Interviewer: The target is a PqqD family protein from Candidatus Methanodesulfokores washburnensis: MMRVKPKLREDHMQDALYIFDEETGYIFELNSTAALIWDMIKEGLSEEEIFKKLREIFGEDDSKIMSDLDNFIRKLLEYHLITKE

The starting binder is a nanobody, numbered sequentially along its chain: DVQLVESGGGLVHPGGSLRLSCAASGRTSSILAMGWFRQAPGKDREFVAAIVLKVSITYYADSVQGRFTISRDNDKNSVYLQMNSLKPEDTAVYYCAAQLRPSRLNDPSAYRYWGRGTQVTVSS

The predicted pose of the binder on its target:
């Protein structure tokens, strides 16, 4: 369903994941929650599957988790870091 | 409140090498990335190389890929540009710059602080 852009460079520093897109020259900083979502997308999980895992981890209400997840995915699409098929 | 000081420029024959240094001082903990830009007479300032200090991601302009190497000093907020196989086209003033927030590494408008530059001249 969702796929990460190929050939991105990634590296970790403590609480953050850095993603560098050599094509655009853009560097991105993802906090620990965003990095977790990113890894689940790379593993091939659907948005619904990611939502369920986030609910298990954080225990927040469904609407807040769904809103935060949707907003983050929209940003990844805007910056062309992922594609949605 | 970041100050950048370049050094290591000079005159060299084609095929030669130079090593540029950039020392950062002040509030250096806020620096995300440091980069090198250059400007030849009558041309726009162009990107040369950048390094993301926290994770050591490096990035190069196509024109210098394989010839130039950017690196950093673990103990100081200093970066270096090793320039090998120099060509007359590399003649320029080289500027060190610092970027504080995630953005484009190759865009000079993304860099908040700039050094005064160091001249590199490659002449036969």
């Amino acid at each position: 369903m969702m796929r990460v852009k190929p050939k991105l460079r990634e590296d970790h520093m403590q609480d953050a994941l850095y993603i560098f897109d050599e094509e655009t020259g853009y560097i991105f900083e993802l906090n620990s929650t965003a990095a977790l979502i990113w890894d689940m997308i790379k593993e091939g999980l659907s948005e619904e599957e990611i939502f369920k895992k986030l609910r298990e981890i954080f225990g927040e209400d469904d609407s807040k988790i769904m809103s935060d997840l949707d907003n983050f995915i929209r940003k990844l699409l805007e910056y062309h870091l992922i594609t949605k098929e | 409140d970041v100050q950048l000081v370049e050094s290591g420029g000079g005159l060299v024959h084609p095929g030669g090498s130079l090593r540029l240094s950039c020392a950062a001082s002040g509030r250096t903990s806020s620096i995300l990335a440091m980069g090198w830009f250059r400007q030849a007479p009558g041309k726009d300032r162009e990107f040369v190389a950048a390094i993301v200090l926290k994770v050591s991601i490096t990035y190069y302009a196509d024109s210098v890929q394989g010839r130039f190497t950017i690196s950093r000093d673990n103990d100081k907020n200093s970066v270096y540009l090793q320039m090998n196989s120099l060509k007359p086209e590399d003649t320029a003033v080289y500027y060190c710059a610092a970027q504080l927030r995630p953005s484009r590494l190759n865009d000079p408008s993304a860099y908040r602080y700039w050094g005064r530059g160091t001249q590199v001249t490659v002449s036969s």

How does it sit?

Designer: It lies mainly against the target's strands. The binder's L32 in CDR1 and K54 and V55 in CDR2 gather around target Y18, while its I57 and Y59 cover target F20. In CDR3, S103 and L105 pair their backbones with target I27 and G25. Every structure here, and every gain, loss or tie, is a computed estimate rather than a measurement.

Interviewer: What does L105Y+N106D do to the nanobody?

Designer: It is far inferior to the start by the score. L105 packs against target F20 and I27, while N106 only grazes target T24 and G25. The variant has no reliable pose. Tyrosine may crowd leucine's site, but the two mutations cannot be separated.

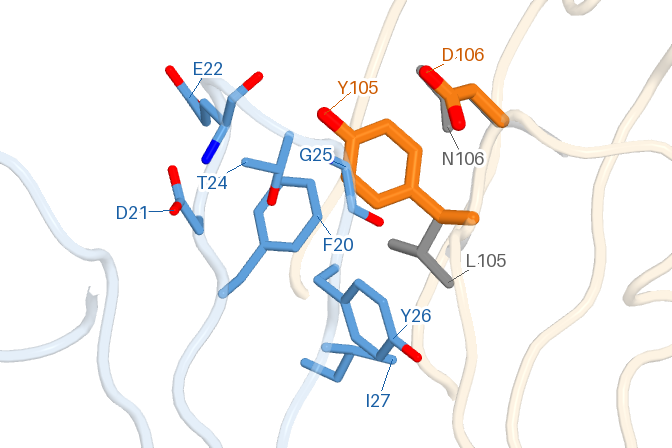
L105Y+N106D laid onto the earlier pose near target F20, G25 and I27, with old side chains gray, new ones orange and target residues blue. The close-ups each come from a single predicted structure, whose polar contacts are dashed; the description keeps to bonds found in a majority of the models.

Interviewer: And I57K+P102W?

Designer: That pair is expected to reduce affinity sharply. In the start, I57 rests on target F20 and P102 on target E29. No convincing placement emerges for the variant, so a charge against a nonpolar ring and excess bulk in CDR3 are both only possible causes.

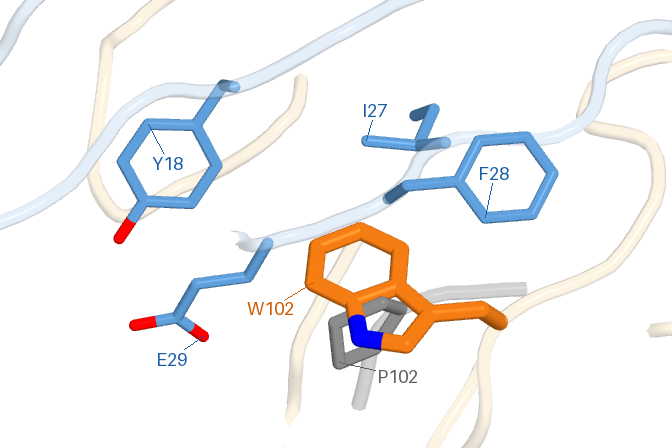
P102W beside target Y18, I27, F28 and E29.

Interviewer: How does K54R+P102D fare?

Designer: It is superior by the score and becomes the running best. Where lysine simply packs on target Y18, R54 also hydrogen-bonds to it and forms a salt bridge with target D15. D102 exchanges proline's packing on target E29 for a hydrogen bond to its backbone and packing on target F28. The binder's V52 and I57 also gain target Y18 and R9, respectively. The added polar bonds plausibly help, though neither mutation can take sole credit.

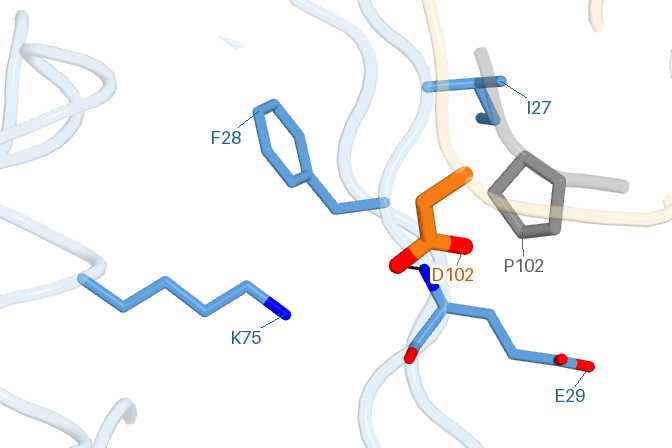
P102D with target I27, F28, E29 and K75.

Interviewer: What about L105K?

Designer: The score is essentially level, and the running best stays. However, the modelled pose changes: K105 lies against target N31, without leucine's contacts to target F20, I27 and G25. The tie therefore does not show that lysine suits the original site.

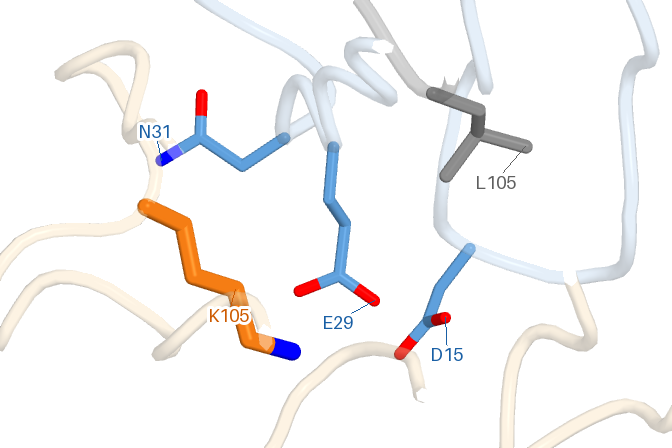
L105K near target D15, E29 and N31, with the old binder laid onto the new pose.

Interviewer: What happens with V55Y?

Designer: Predicted affinity falls steeply. Valine nestles among target D11, M13 and Y18, whereas the tyrosine variant cannot be placed with confidence. I infer that the space suits a compact side chain better than a large ring.

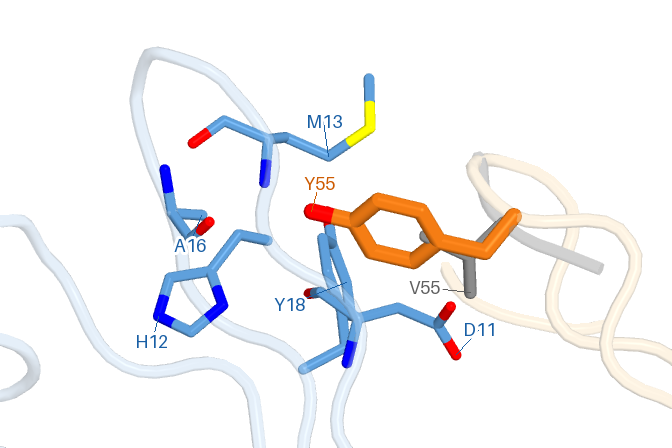
V55Y laid onto the earlier pose, near target D11, M13 and Y18.

Interviewer: And S56G, next door?

Designer: It is expected to enhance affinity, and it is carried forward. Serine only brushes target R9, and glycine makes no lasting contact, so contacts do not explain the gain. Glycine permits backbone angles that other residues disfavor, which might help CDR2 settle.

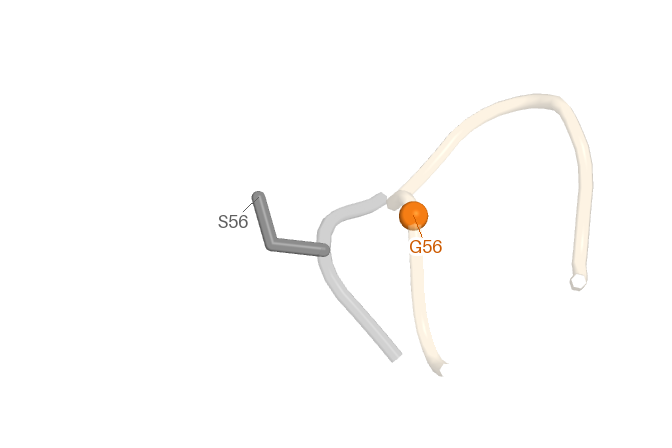
S56G, with no target residue close enough to be drawn.

Interviewer: Where does Y59Q land?

Designer: Below the running best: it is inferior by the score. Tyrosine packs on target F20 and G25 and hydrogen-bonds to the backbone of target E22. Glutamine keeps only F20, although binder R104 picks up G25. A flat ring may cover this surface better than a flexible amide.

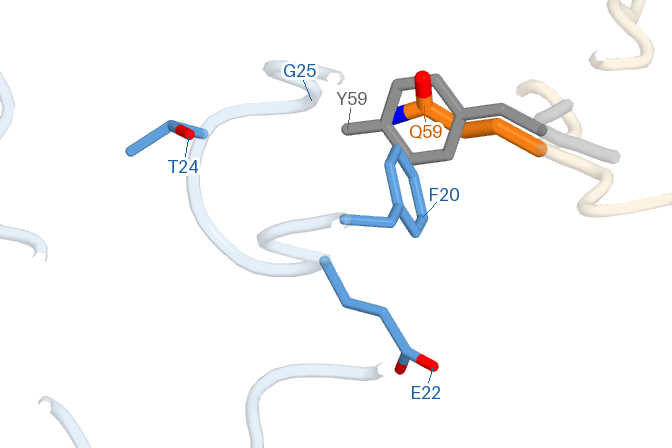
Y59Q with target F20, E22, T24 and G25.

Interviewer: What comes of Q99M?

Designer: This variant is superior by the score and takes over as the running best. Both side chains make only glancing contact with target I27. Elsewhere, binder D102 now packs on target E29, despite their like charges. Methionine may help arrange CDR3, but its own contacts offer no explanation.

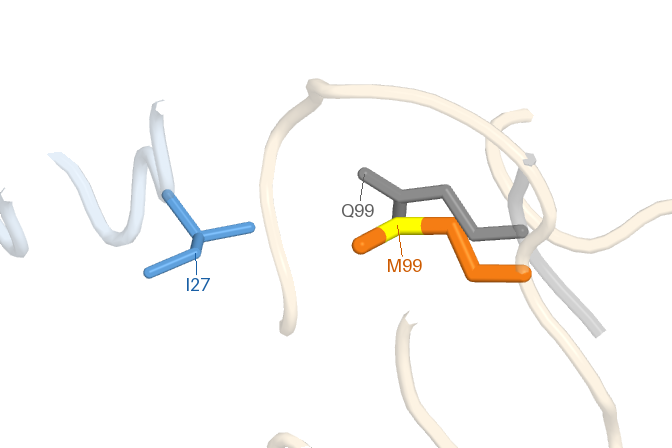
Q99M beside target I27.

Interviewer: How does D102Y compare?

Designer: Expected affinity is about unchanged, so aspartate stays. Tyrosine packs on target Y18, I27 and E29 and removes the like-charge pairing, but gives up target F28 and the hydrogen bond to E29's backbone. Binder V52 also loses target Y18, and V55 loses target D11. The gains and losses seem to cancel.

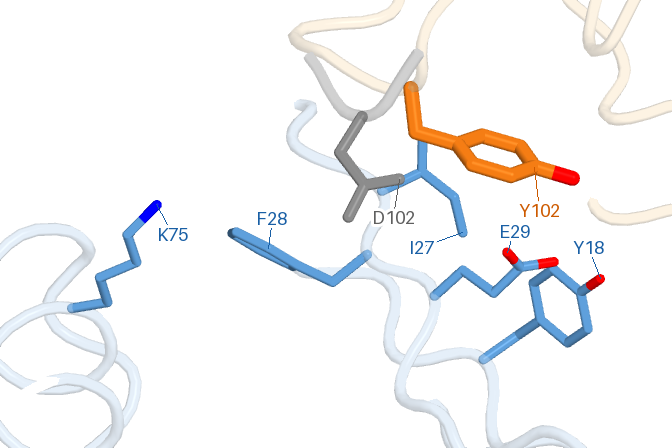
D102Y among target Y18, I27, F28 and E29.

Interviewer: And Y59H+S103N?

Designer: The score hardly moves, and the pair is not kept. H59 retains target F20 but loses target E22 and G25, while N103 preserves the backbone bond to target I27. Since glutamine also keeps only F20 yet fares worse, histidine's ring may matter, or asparagine may compensate.

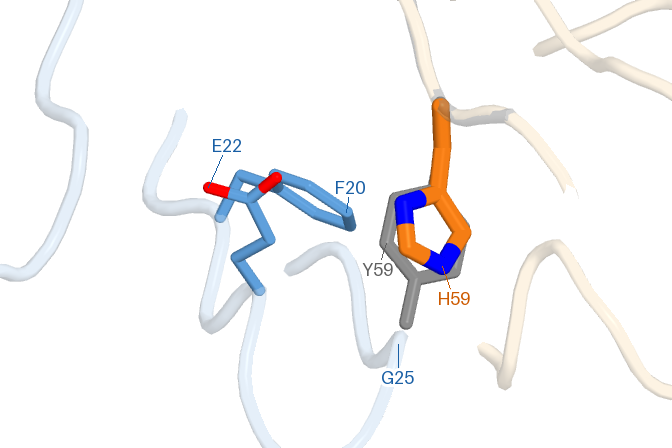
Y59H with target F20, E22 and G25.

Interviewer: What is the result for V52G+S103L?

Designer: A large reduction in affinity is expected. V52 normally packs on target Y18 and I27, and S103 bonds to I27 through its backbone. The variant has no trustworthy pose. Glycine could leave a hollow and leucine could crowd the strand pairing, but neither is tested alone.

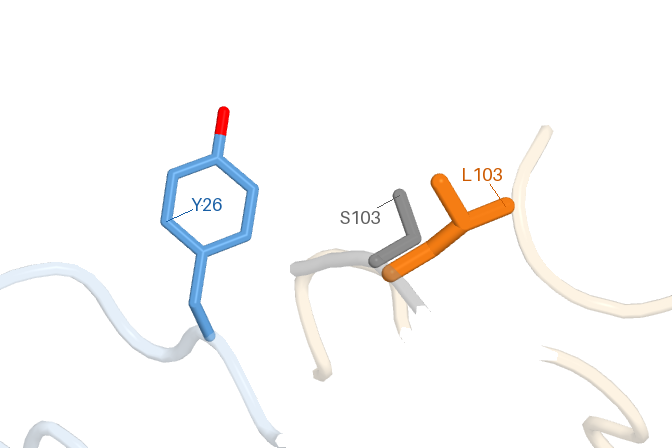
S103L beside target Y26.

Interviewer: What about M99V+S103W?

Designer: By the score it is greatly inferior. W103 keeps the backbone bond to target I27, while V99 loses methionine's faint touch there. Binder L32 gains I27, and D102 no longer packs on target E29. Either mutation might reshape CDR3 unfavorably; keeping that backbone bond is evidently not enough.

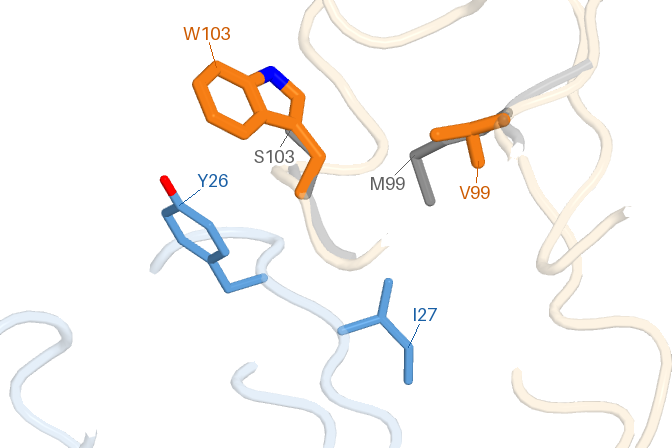
M99V+S103W near target Y26 and I27.

Interviewer: How does L32S do?

Designer: It is expected to reduce affinity substantially. Leucine packs on target Y18, while serine makes no persistent contact. Binder V52 loses Y18 too, although D102 gains target I27. As a single mutation, it suggests that leucine's nonpolar bulk supports the whole cluster around that ring.

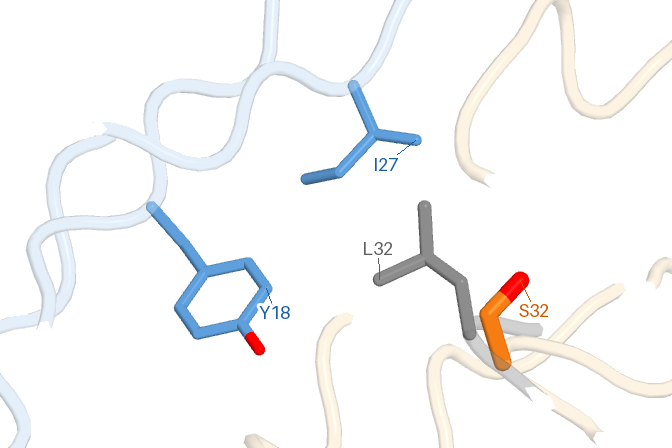
L32S with target Y18 and I27.

Interviewer: And L105F?

Designer: This one is inferior by the score. Phenylalanine keeps the packing on target F20 and I27 and the backbone bond to target G25. However, binder Y59 loses both its packing and its hydrogen bond at target E22. The larger ring may fit at a neighbor's expense.

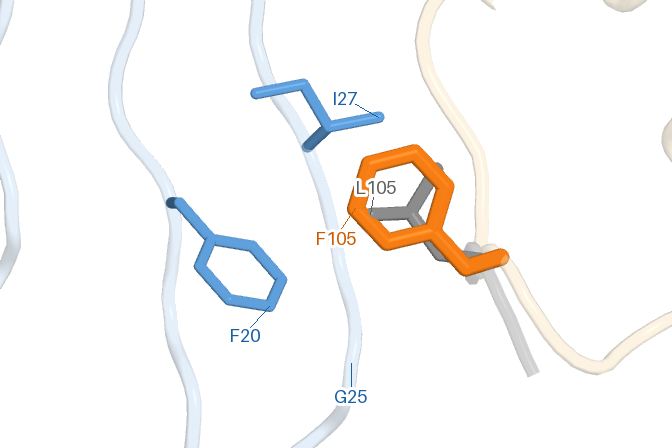
L105F against target F20, G25 and I27.

Interviewer: What does L32D+I57K give?

Designer: A much lower predicted affinity. L32 covers target Y18, and I57 packs on target R9 and F20. With both replaced by charged residues, no dependable pose appears. Burying charges is costly and lysine could repel R9, but the individual effects remain unresolved.

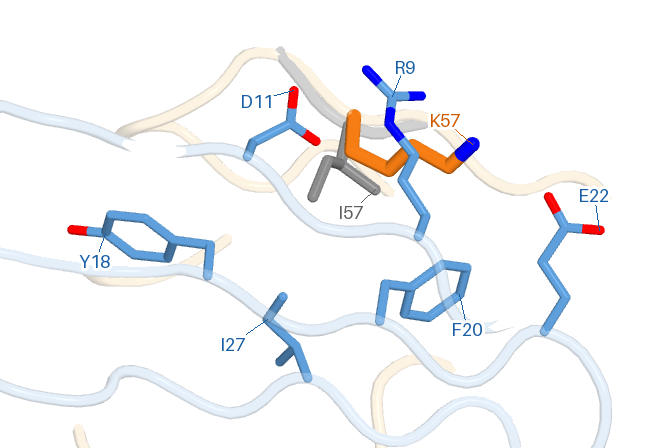
I57K laid onto the earlier pose, near target R9, Y18 and F20.

Interviewer: How about D102K+L105H?

Designer: The running best is far superior to it by the score. D102 contacts target F28 and E29, and L105 sits on target F20 and I27. Lysine might seem a natural partner for E29, yet the variant's placement is uncertain. Polar histidine may suit leucine's site poorly, obscuring whatever lysine does.

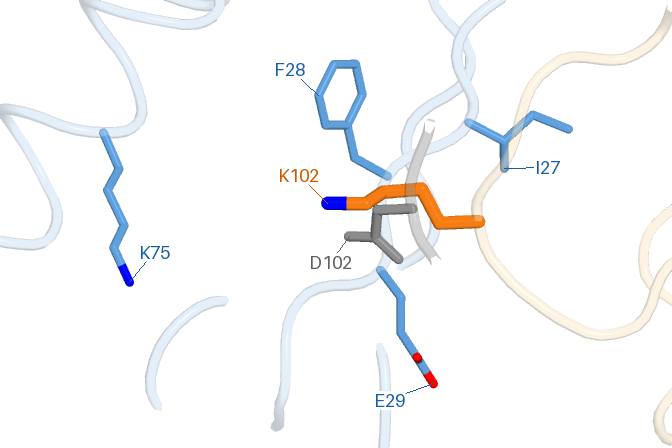
D102K near target F28, E29 and K75.

Interviewer: And R54I+S103M?

Designer: Affinity is expected to drop markedly. I54 still packs on target M13 and Y18, but loses the salt bridge to target D15 and the hydrogen bond to Y18. Binder V52 also leaves Y18, while M103 keeps its backbone bond to target I27. The lost polar bonds are a plausible cause, though methionine's bulk may contribute.

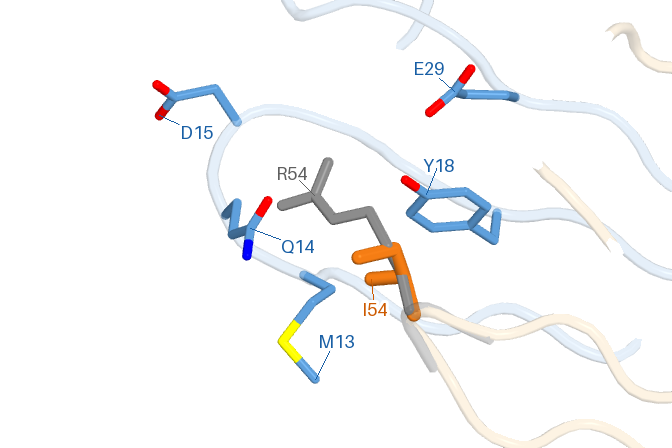
R54I with target M13, D15 and Y18.

Interviewer: What happens with R54L+D102T?

Designer: It too is far inferior by the score. Of arginine's contacts, L54 keeps only packing on target Y18, and binder V52 again loses that ring. T102 retains target F28 and the bond to target E29's backbone, shedding both the like-charge pairing and the packing on E29. Two poor variants lacking arginine point toward its importance, although each carries a second mutation.

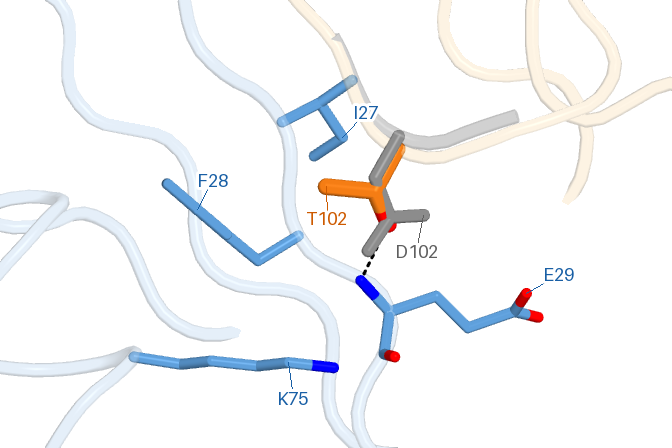
D102T with target I27, F28 and E29.

Interviewer: Which design is best overall?

Designer: The one carrying K54R+S56G+Q99M+P102D, which is far superior to the start by the score and has a confidently predicted interface: DVQLVESGGGLVHPGGSLRLSCAASGRTSSILAMGWFRQAPGKDREFVAAIVLRVGITYYADSVQGRFTISRDNDKNSVYLQMNSLKPEDTAVYYCAAMLRDSRLNDPSAYRYWGRGTQVTVSS

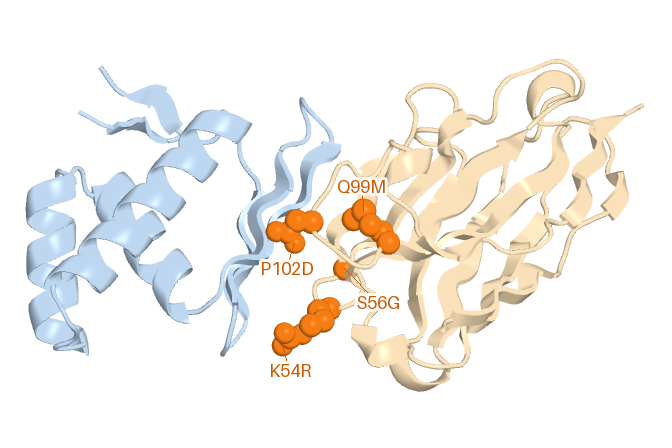
The final complex, with the target pale blue, the binder pale orange and side chains that differ from the start as orange spheres.

Interviewer: So what does this target want from a binder?

Designer: The predictions favor snug nonpolar cover for target Y18, F20 and I27, supplied by binder L32, V52, V55, I57 and L105. Around that, they favor arginine at binder position 54, reaching target D15 and Y18, and a ring at 59, where tyrosine bonds to target E22. CDR3 keeps its backbone pairing with target G25 and I27. Aspartate and tyrosine do about equally well at binder position 102, while glycine at 56 and methionine at 99 help with little direct contact.

They disfavor shrinking binder L32 to serine or putting aromatic rings at 55 and 105. Less certainly, because the evidence comes from paired mutations, they argue against charges at 32 and 57, nonpolar replacements for R54, and large hydrophobic side chains at 103.